# Mutating a minibinder against a helix-turn-helix protein

The target is a helix-turn-helix protein from Bacillota, or possibly one domain of it. Its site spans helices and loops, where isoleucine, leucine, valine and phenylalanine lie among polar residues.

Target sequence: MNTKKLKSLRVLNGLTQEKLAEMSKMSTKTYNRKELGLIPFTNEEILTLSTILNLDINLVNEIFFDNHITKCINNTNSFQTSCINS

Starting binder, 66 residues: SAAKRRILKNFVKFLRVMVEKLAPPSKKAEYRALLDSLDKRISNAKTEAELDVVAQKLFDLFNKLQ

Predicted structure:
């Protein structure tokens, strides 16, 4: 999980850990540990955070799937035959 | 490509949660069937191109559910 990117997007949305934890129906302590990467988010929690932070597929991939989902479908360049990212 | 297959399977599981939480009731059966079909295609894919087609369809579904 890209912990720095998640923190950056939370801050950009003007949300404290306390507020985002409340919106995600978890304790602030639990949210803090998950944002630090000490405990994994569940798929339901990933969905909740994606909705609150208005994350597109590229950000979900970058933050929660470590960019392992291929990005070739999001590319408007001439790279239509294969994905470039590992 | 075994790694890509596992990642796409995990993304299918994530999208199943999105369908149950976010899809209109009238579309849920359609989207479930789409995900079942894409999951089978991931399992059966023999080339990277086949996995890339599935990845595109998963991306499109995510965007519809946003």
């Amino acid at each position: 999980m890209n912990t720095k990117k998640l923190k950056s997007l939370r801050v950009l949305n003007g949300l404290t850990q306390e507020k985002l934890a409340e919106m995600s129906k978890m304790s602030t302590k639990t949210y803090n540990r998950k944002e630090l990467g000490l405990i994994p988010f569940t798929n339901e929690e990933i969905l909740t955070l994606s909705t609150i932070l208005n994350l597109d597929i590229n950000l979900v991939n970058e933050i929660f799937f470590d960019n392992h989902i291929t990005k070739c479908i999001n590319n408007t360049n001439s790279f239509q035959t294969s994905c470039i990212n590992s | 490509s075994a790694a890509k297959r596992r990642i796409l399977k995990n993304f299918v599981k994530f999208l199943r949660v999105m369908v149950e939480k976010l899809a209109p009731p009238s579309k849920k059966a359609e989207y479930r069937a789409l995900l079942d079909s894409l999951d089978k295609r991931i399992s059966n894919a023999k080339t990277e191109a086949e996995l890339d087609v599935v990845a595109q369809k998963l991306f499109d579904l995510f965007n519809k559910l946003q």

At the start, the binder's first helix meets the target through Ile7, Phe11, Phe14, Val17, Met18 and Lys21, its third helix through Phe59 and Phe62, and its terminal loop through Gln66. Nothing here is measured in a laboratory: every structure and outcome is computed.

Mutations are always made in the working design, the best binder so far, which is replaced only when a variant ranks higher.

## Design 1

Does phenylalanine in place of Met18, with valine in place of Gln56, impair binding to the target?

Yes, predicted binding is impaired. Met18 in the first helix rests on target Leu47, while Gln56 in the third only grazes target Ile73. The variant cannot be placed reliably, and neither mutation can be blamed alone.

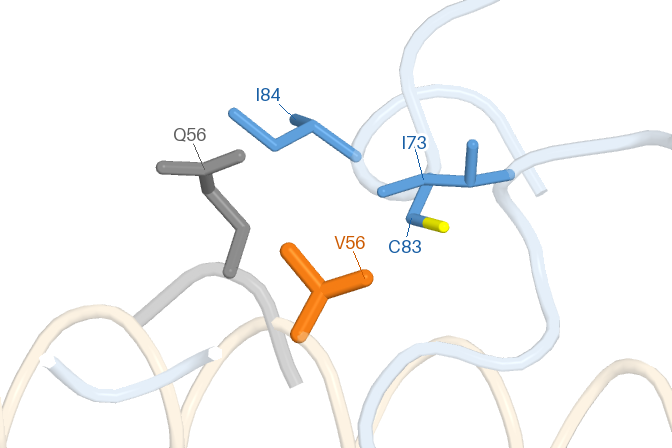
Valine (orange) in place of Gln56 (gray), with target Ile73, Cys83 and Ile84 (blue). Only one of the repeated predictions is pictured each time, with dashes for its possible hydrogen bonds; a bond that most other predictions lack is treated as absent in the text.

## Design 2

Can you tell whether leucine in place of Asp52 improves or worsens binding?

Neither; the prediction looks neutral. This third-helix aspartate brushes target Cys72 and Cys83, and leucine brushes only the former. A hydrophobic side chain presumably gains little with so little to lie against.

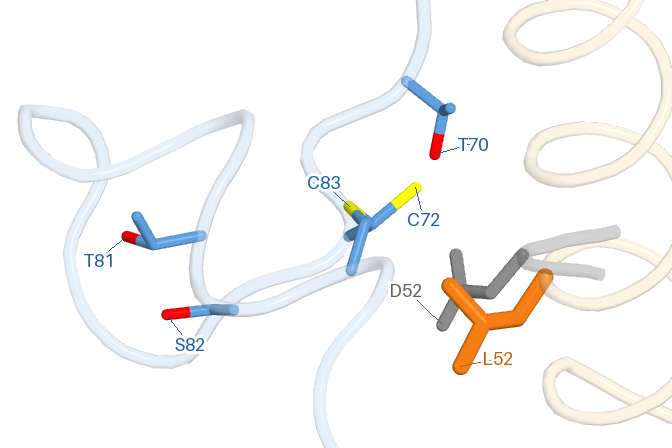
Leucine in place of Asp52, with target Thr70, Cys72 and Cys83.

## Design 3

Compare the working design with a variant carrying arginine in place of Met18 and valine in place of Phe59: which binds more tightly?

Neither; they are predicted to be equivalent. Arginine keeps methionine's contact with target Leu47, plausibly through its hydrocarbon stem. In the third helix, valine retains target Ile57 but gives up target Ile73 and Asn74, suggesting that the ring's longer reach is dispensable.

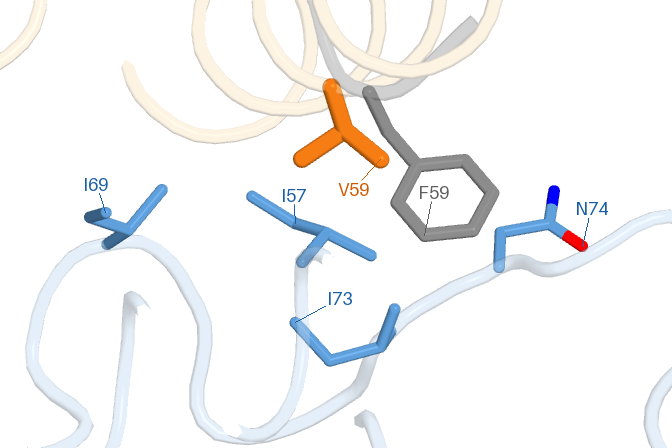
Valine in place of Phe59, with target Ile57, Ile73 and Asn74.

## Design 4

Does tryptophan in place of both Phe11 and Met18 impair binding?

Yes, binding is expected to weaken. Phe11 nestles against target Ile57, Phe65 and Ile69, and Met18 against target Leu47. Either double ring might crowd this face of the first helix, but no dependable complex emerges to show it.

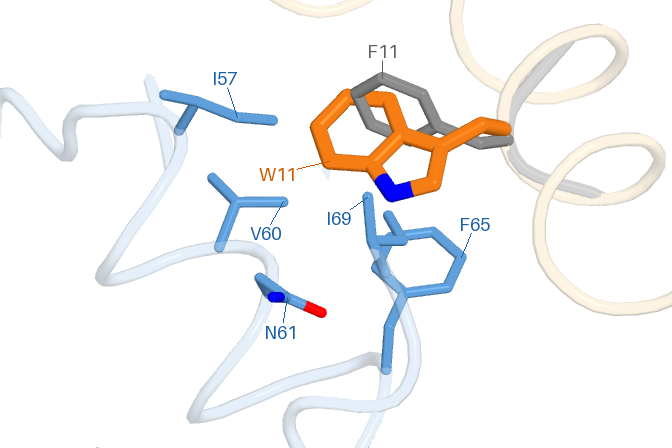
Tryptophan in place of Phe11, overlaid on the earlier pose, with target Ile57, Phe65 and Ile69.

## Design 5

Can you tell whether histidine in place of Phe11, with arginine in place of Phe59, improves or worsens binding?

The pair worsens predicted binding. Both phenylalanines touch target Ile57, and between them also cover target Phe65, Ile69 and Ile73. Polar or charged replacements probably suit this oily surface poorly, though their placement is uncertain.

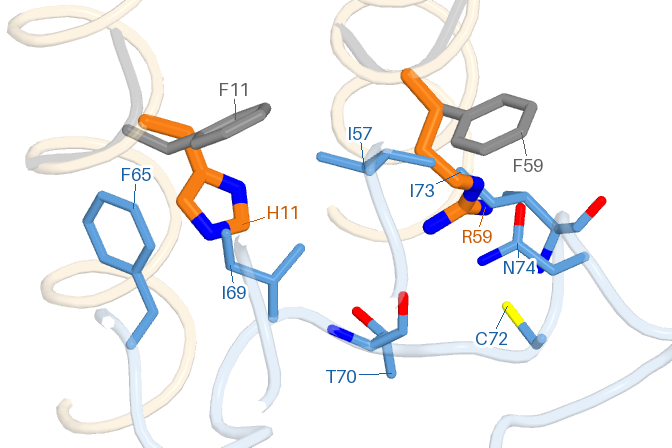
Histidine in place of Phe11 and arginine in place of Phe59, overlaid on the earlier pose, with target Ile57, Phe65 and Ile73.

## Design 6

Which binds more tightly, the working design or a variant with leucine in place of Ala55?

The working design does, by prediction. Ala55 in the third helix lightly touches target Thr70 and Ile73. Leucine may be too bulky beside that loop, although the variant's own contacts are unresolved.

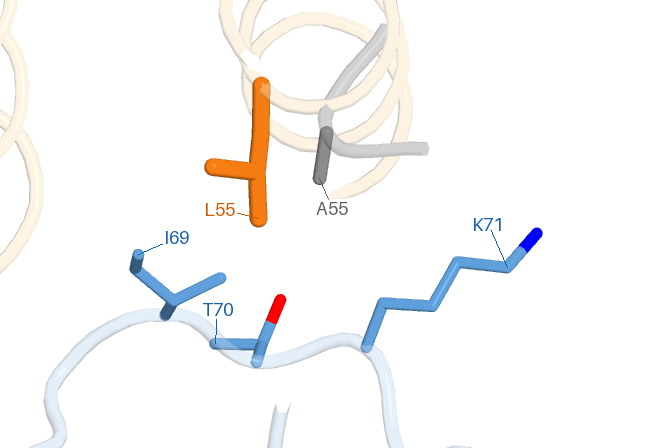
Leucine in place of Ala55, with target Ile69, Thr70 and Lys71.

## Design 7

Does isoleucine in place of Phe11 impair binding?

No; modelled binding is left intact. Isoleucine loses target Ile57 but still lies against target Phe65 and Ile69. A nonpolar side chain of moderate size apparently serves here without being aromatic.

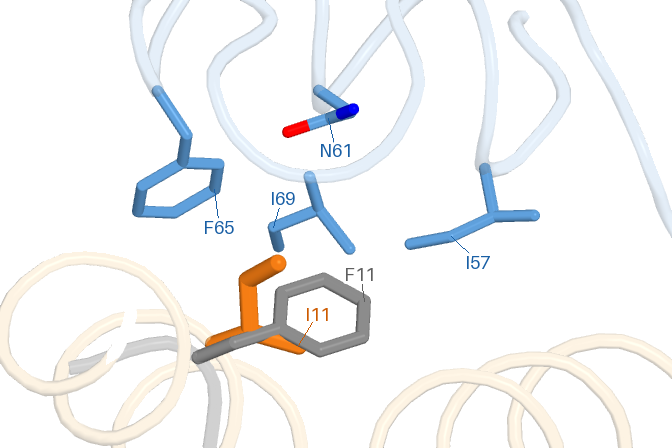
Isoleucine in place of Phe11, with target Ile57, Phe65 and Ile69.

## Design 8

Can you tell whether methionine in place of Asn10 improves or worsens binding?

Neither; the computed effect is neutral. Both side chains merely skim target Phe65 from the first helix, so the position seems too peripheral to reward added hydrophobicity.

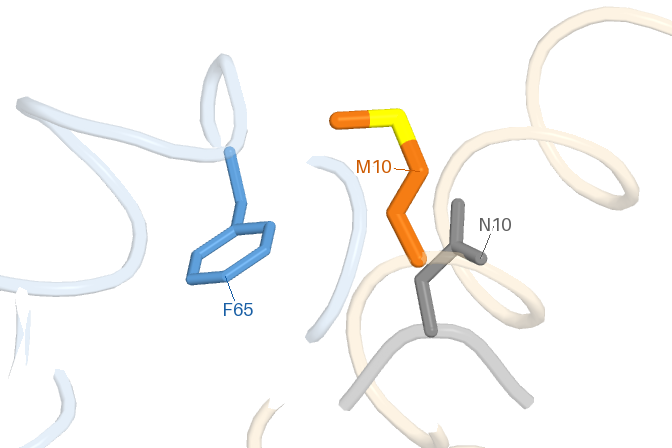
Methionine in place of Asn10, with target Phe65.

## Design 9

Compare the working design with a variant carrying arginine in place of Lys13 and alanine in place of Phe14: which binds more tightly?

The working design is predicted to. Lys13 hardly reaches target Asn43, whereas Phe14 presses against target Asn43, Ile46, Leu47, Val60 and Phe65. The variant has no trustworthy placement. Losing the ring is a likelier cause than exchanging two positive residues, but neither mutation is tested alone.

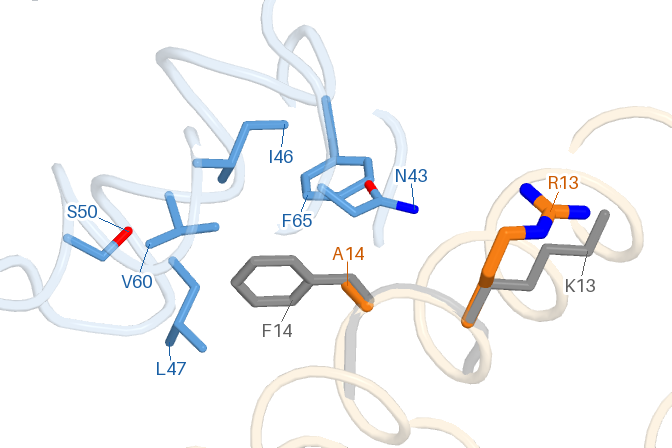
Arginine in place of Lys13 and alanine in place of Phe14, overlaid on the earlier pose, with target Asn43, Ile46 and Leu47.

## Design 10

Does methionine in place of Phe11, with aspartate in place of Phe14, impair binding?

Yes, predicted binding suffers, and the starting binder remains the working design. Both rings that meet target Phe65 are gone, and the new contacts are uncertain. Methionine stays nonpolar, but aspartate would bring a charge toward target Ile46, Leu47 and Val60, where shedding its water is probably costly.

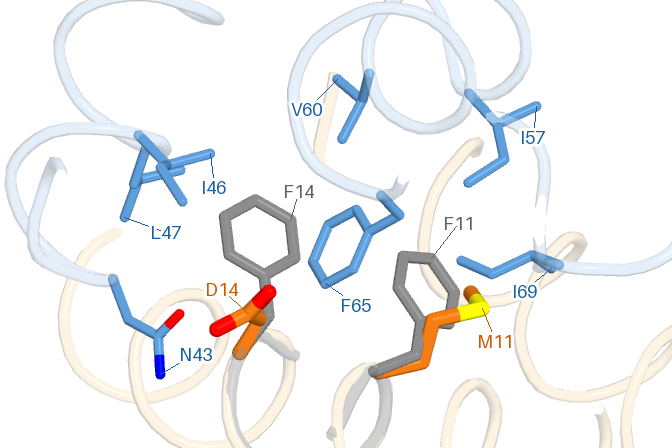
Methionine in place of Phe11 and aspartate in place of Phe14, overlaid on the earlier pose, with target Ile46, Val60 and Phe65.

## Design 11

Can you tell whether alanine in place of Asp52, with tryptophan in place of Gln66, improves or worsens binding?

The pair greatly improves predicted binding, and this becomes the working design. Tryptophan keeps glutamine's hydrogen bond to the backbone of target Leu55 while spreading over target Leu47, Ser50 and Ile57. Alanine settles against target Ile73, whereas aspartate makes only glancing contacts.

The binder also shifts: its Leu8 and Ala55 reach target Cys72, and its Asn63 gains target Ile57 as its Phe11 loses it. Extra nonpolar packing may explain the gain, but the credit cannot be divided between the mutations.

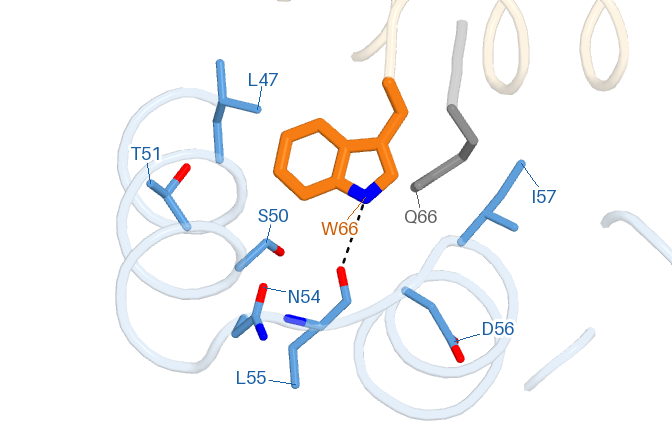
Tryptophan in place of Gln66, with target Leu47, Ser50, Leu55 and Ile57.

## Design 12

Which binds more tightly, the working design or a variant with lysine in place of Phe62?

The working design, by a wide predicted margin. Phe62 in the third helix covers target Ile57 and Val60. With lysine, no convincing complex forms, probably because a flexible, charged chain cannot replace a ring on that hydrophobic patch.

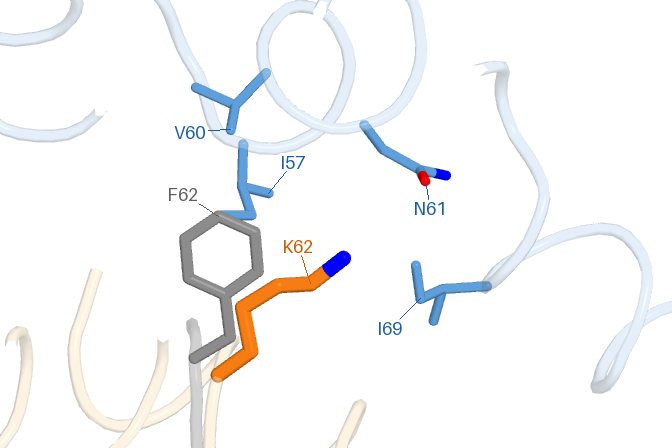
Lysine in place of Phe62, with target Ile57 and Val60.

## Design 13

Does alanine in place of Ile7, with tyrosine in place of Phe59, impair binding?

No, predicted binding improves, and both mutations join the working design. Alanine keeps isoleucine's contact with target His68. Phe59 lies against target Ile57, Ile69, Thr70 and Ile73; tyrosine keeps the first two, adds target Lys71, and hydrogen-bonds to target Asn61 and the backbone of target Ile69.

The binder shifts again, bringing its Gln56 against target Lys71 and taking its Lys4, Leu8 and Ala55 off target Cys72. The hydroxyl, the smaller residue 7 or the repositioning could each contribute.

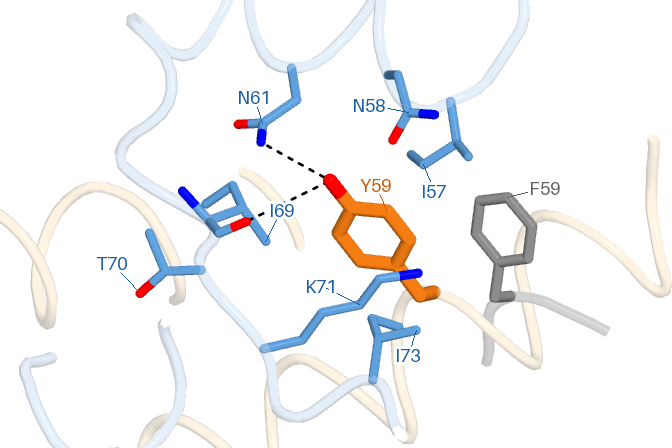
Tyrosine in place of Phe59, with target Ile57, Asn61, Ile69 and Lys71.

## Design 14

Can you tell whether aspartate in place of Phe11, with arginine in place of Lys13, improves or worsens binding?

The pair sharply worsens predicted binding and leaves the binder's placement unclear. Lys13 only grazes target Asn43, while Phe11 now meets target Ile57, Phe65 and Ile69. A charge among those nonpolar residues is the more plausible cause.

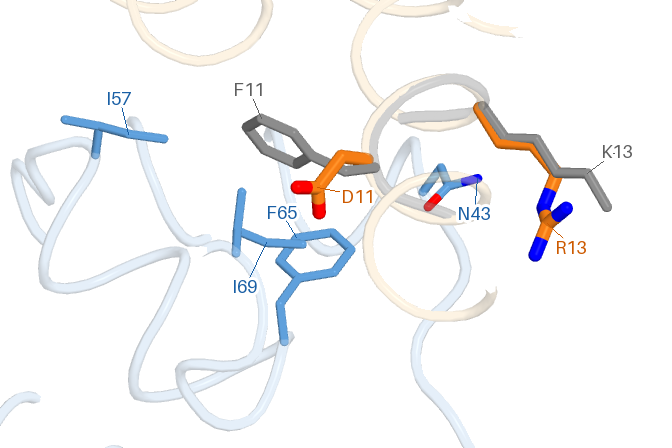
Aspartate in place of Phe11 and arginine in place of Lys13, overlaid on the earlier pose, with target Asn43, Ile57, Phe65 and Ile69.

## Design 15

Compare the working design with a variant carrying valine in place of Tyr59: which binds more tightly?

The valine variant is predicted to, and it becomes the working design. Valine touches only target Ile57, giving up both hydrogen bonds and the packing against target Ile69 and Lys71. The contacts do not explain the gain, but it suggests those hydrogen bonds are not essential.

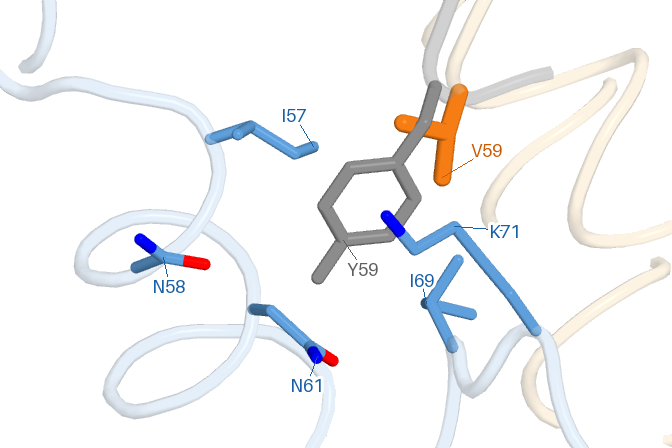
Valine in place of Tyr59, with target Ile57, Asn61, Ile69 and Lys71.

## Design 16

Does tyrosine in place of Lys4, with glutamine in place of Trp66, impair binding?

No; predicted binding is about the same, so the working design stays. In the first helix, tyrosine trades lysine's hydrogen bond to target Thr70 for packing against target His68 and Lys71. Glutamine keeps the backbone hydrogen bond to target Leu55 but loses tryptophan's contacts with target Leu47, Ser50 and Thr51. Binder Gln56 also leaves target Lys71. The mutations may offset each other, or both may matter little.

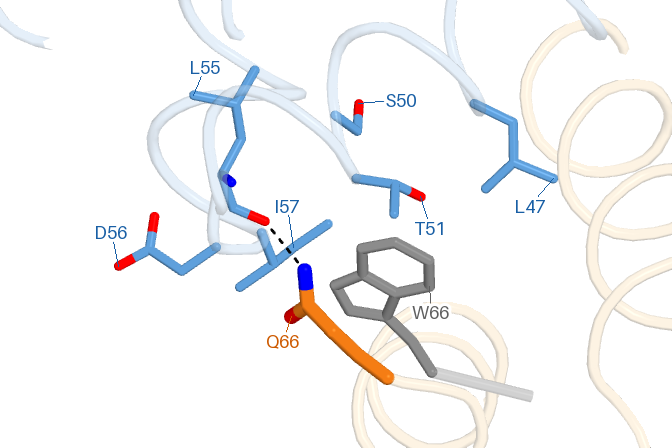
Glutamine in place of Trp66, with target Leu47, Ser50, Thr51 and Leu55.

## What this target wants from a binder

Design 15 is the best overall, with far better predicted binding than the start. It carries alanine in place of Ile7 and Asp52, valine in place of Phe59, and tryptophan in place of Gln66.

Final sequence: SAAKRRALKNFVKFLRVMVEKLAPPSKKAEYRALLDSLDKRISNAKTEAELAVVAQKLVDLFNKLW

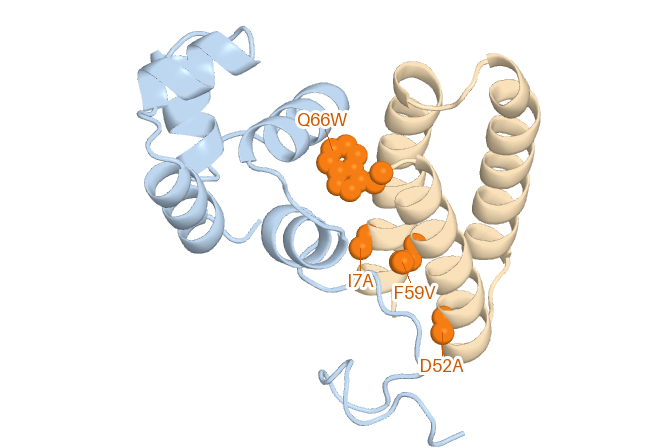
The final complex, with the target pale blue, the binder pale orange and side chains that differ from the start as orange spheres.

The predictions favor a hydrophobic core of binder Phe11, Phe14 and Phe62 over target Ile46, Leu47, Ile57, Val60, Phe65 and Ile69. Isoleucine also serves at binder position 11, but every design with a charge at one of these three positions fares worse. Alongside them, binder Val17, Met18 and Lys21 cover target Asn43, Glu44 and Leu47, with arginine apparently tolerated at 18.

Elsewhere on the binder, the predictions favor valine over tyrosine at 59 and alanine over leucine at 55. Alanine at 7 and 52 and tryptophan at 66 are favored only as parts of pairs, and either tryptophan or glutamine at 66 supplies the hydrogen bond to target Leu55. The predictions give no reward for larger hydrophobic residues at 10 or 52, and they disfavor the tested combinations that put an aromatic ring at 18 or remove the one at 14.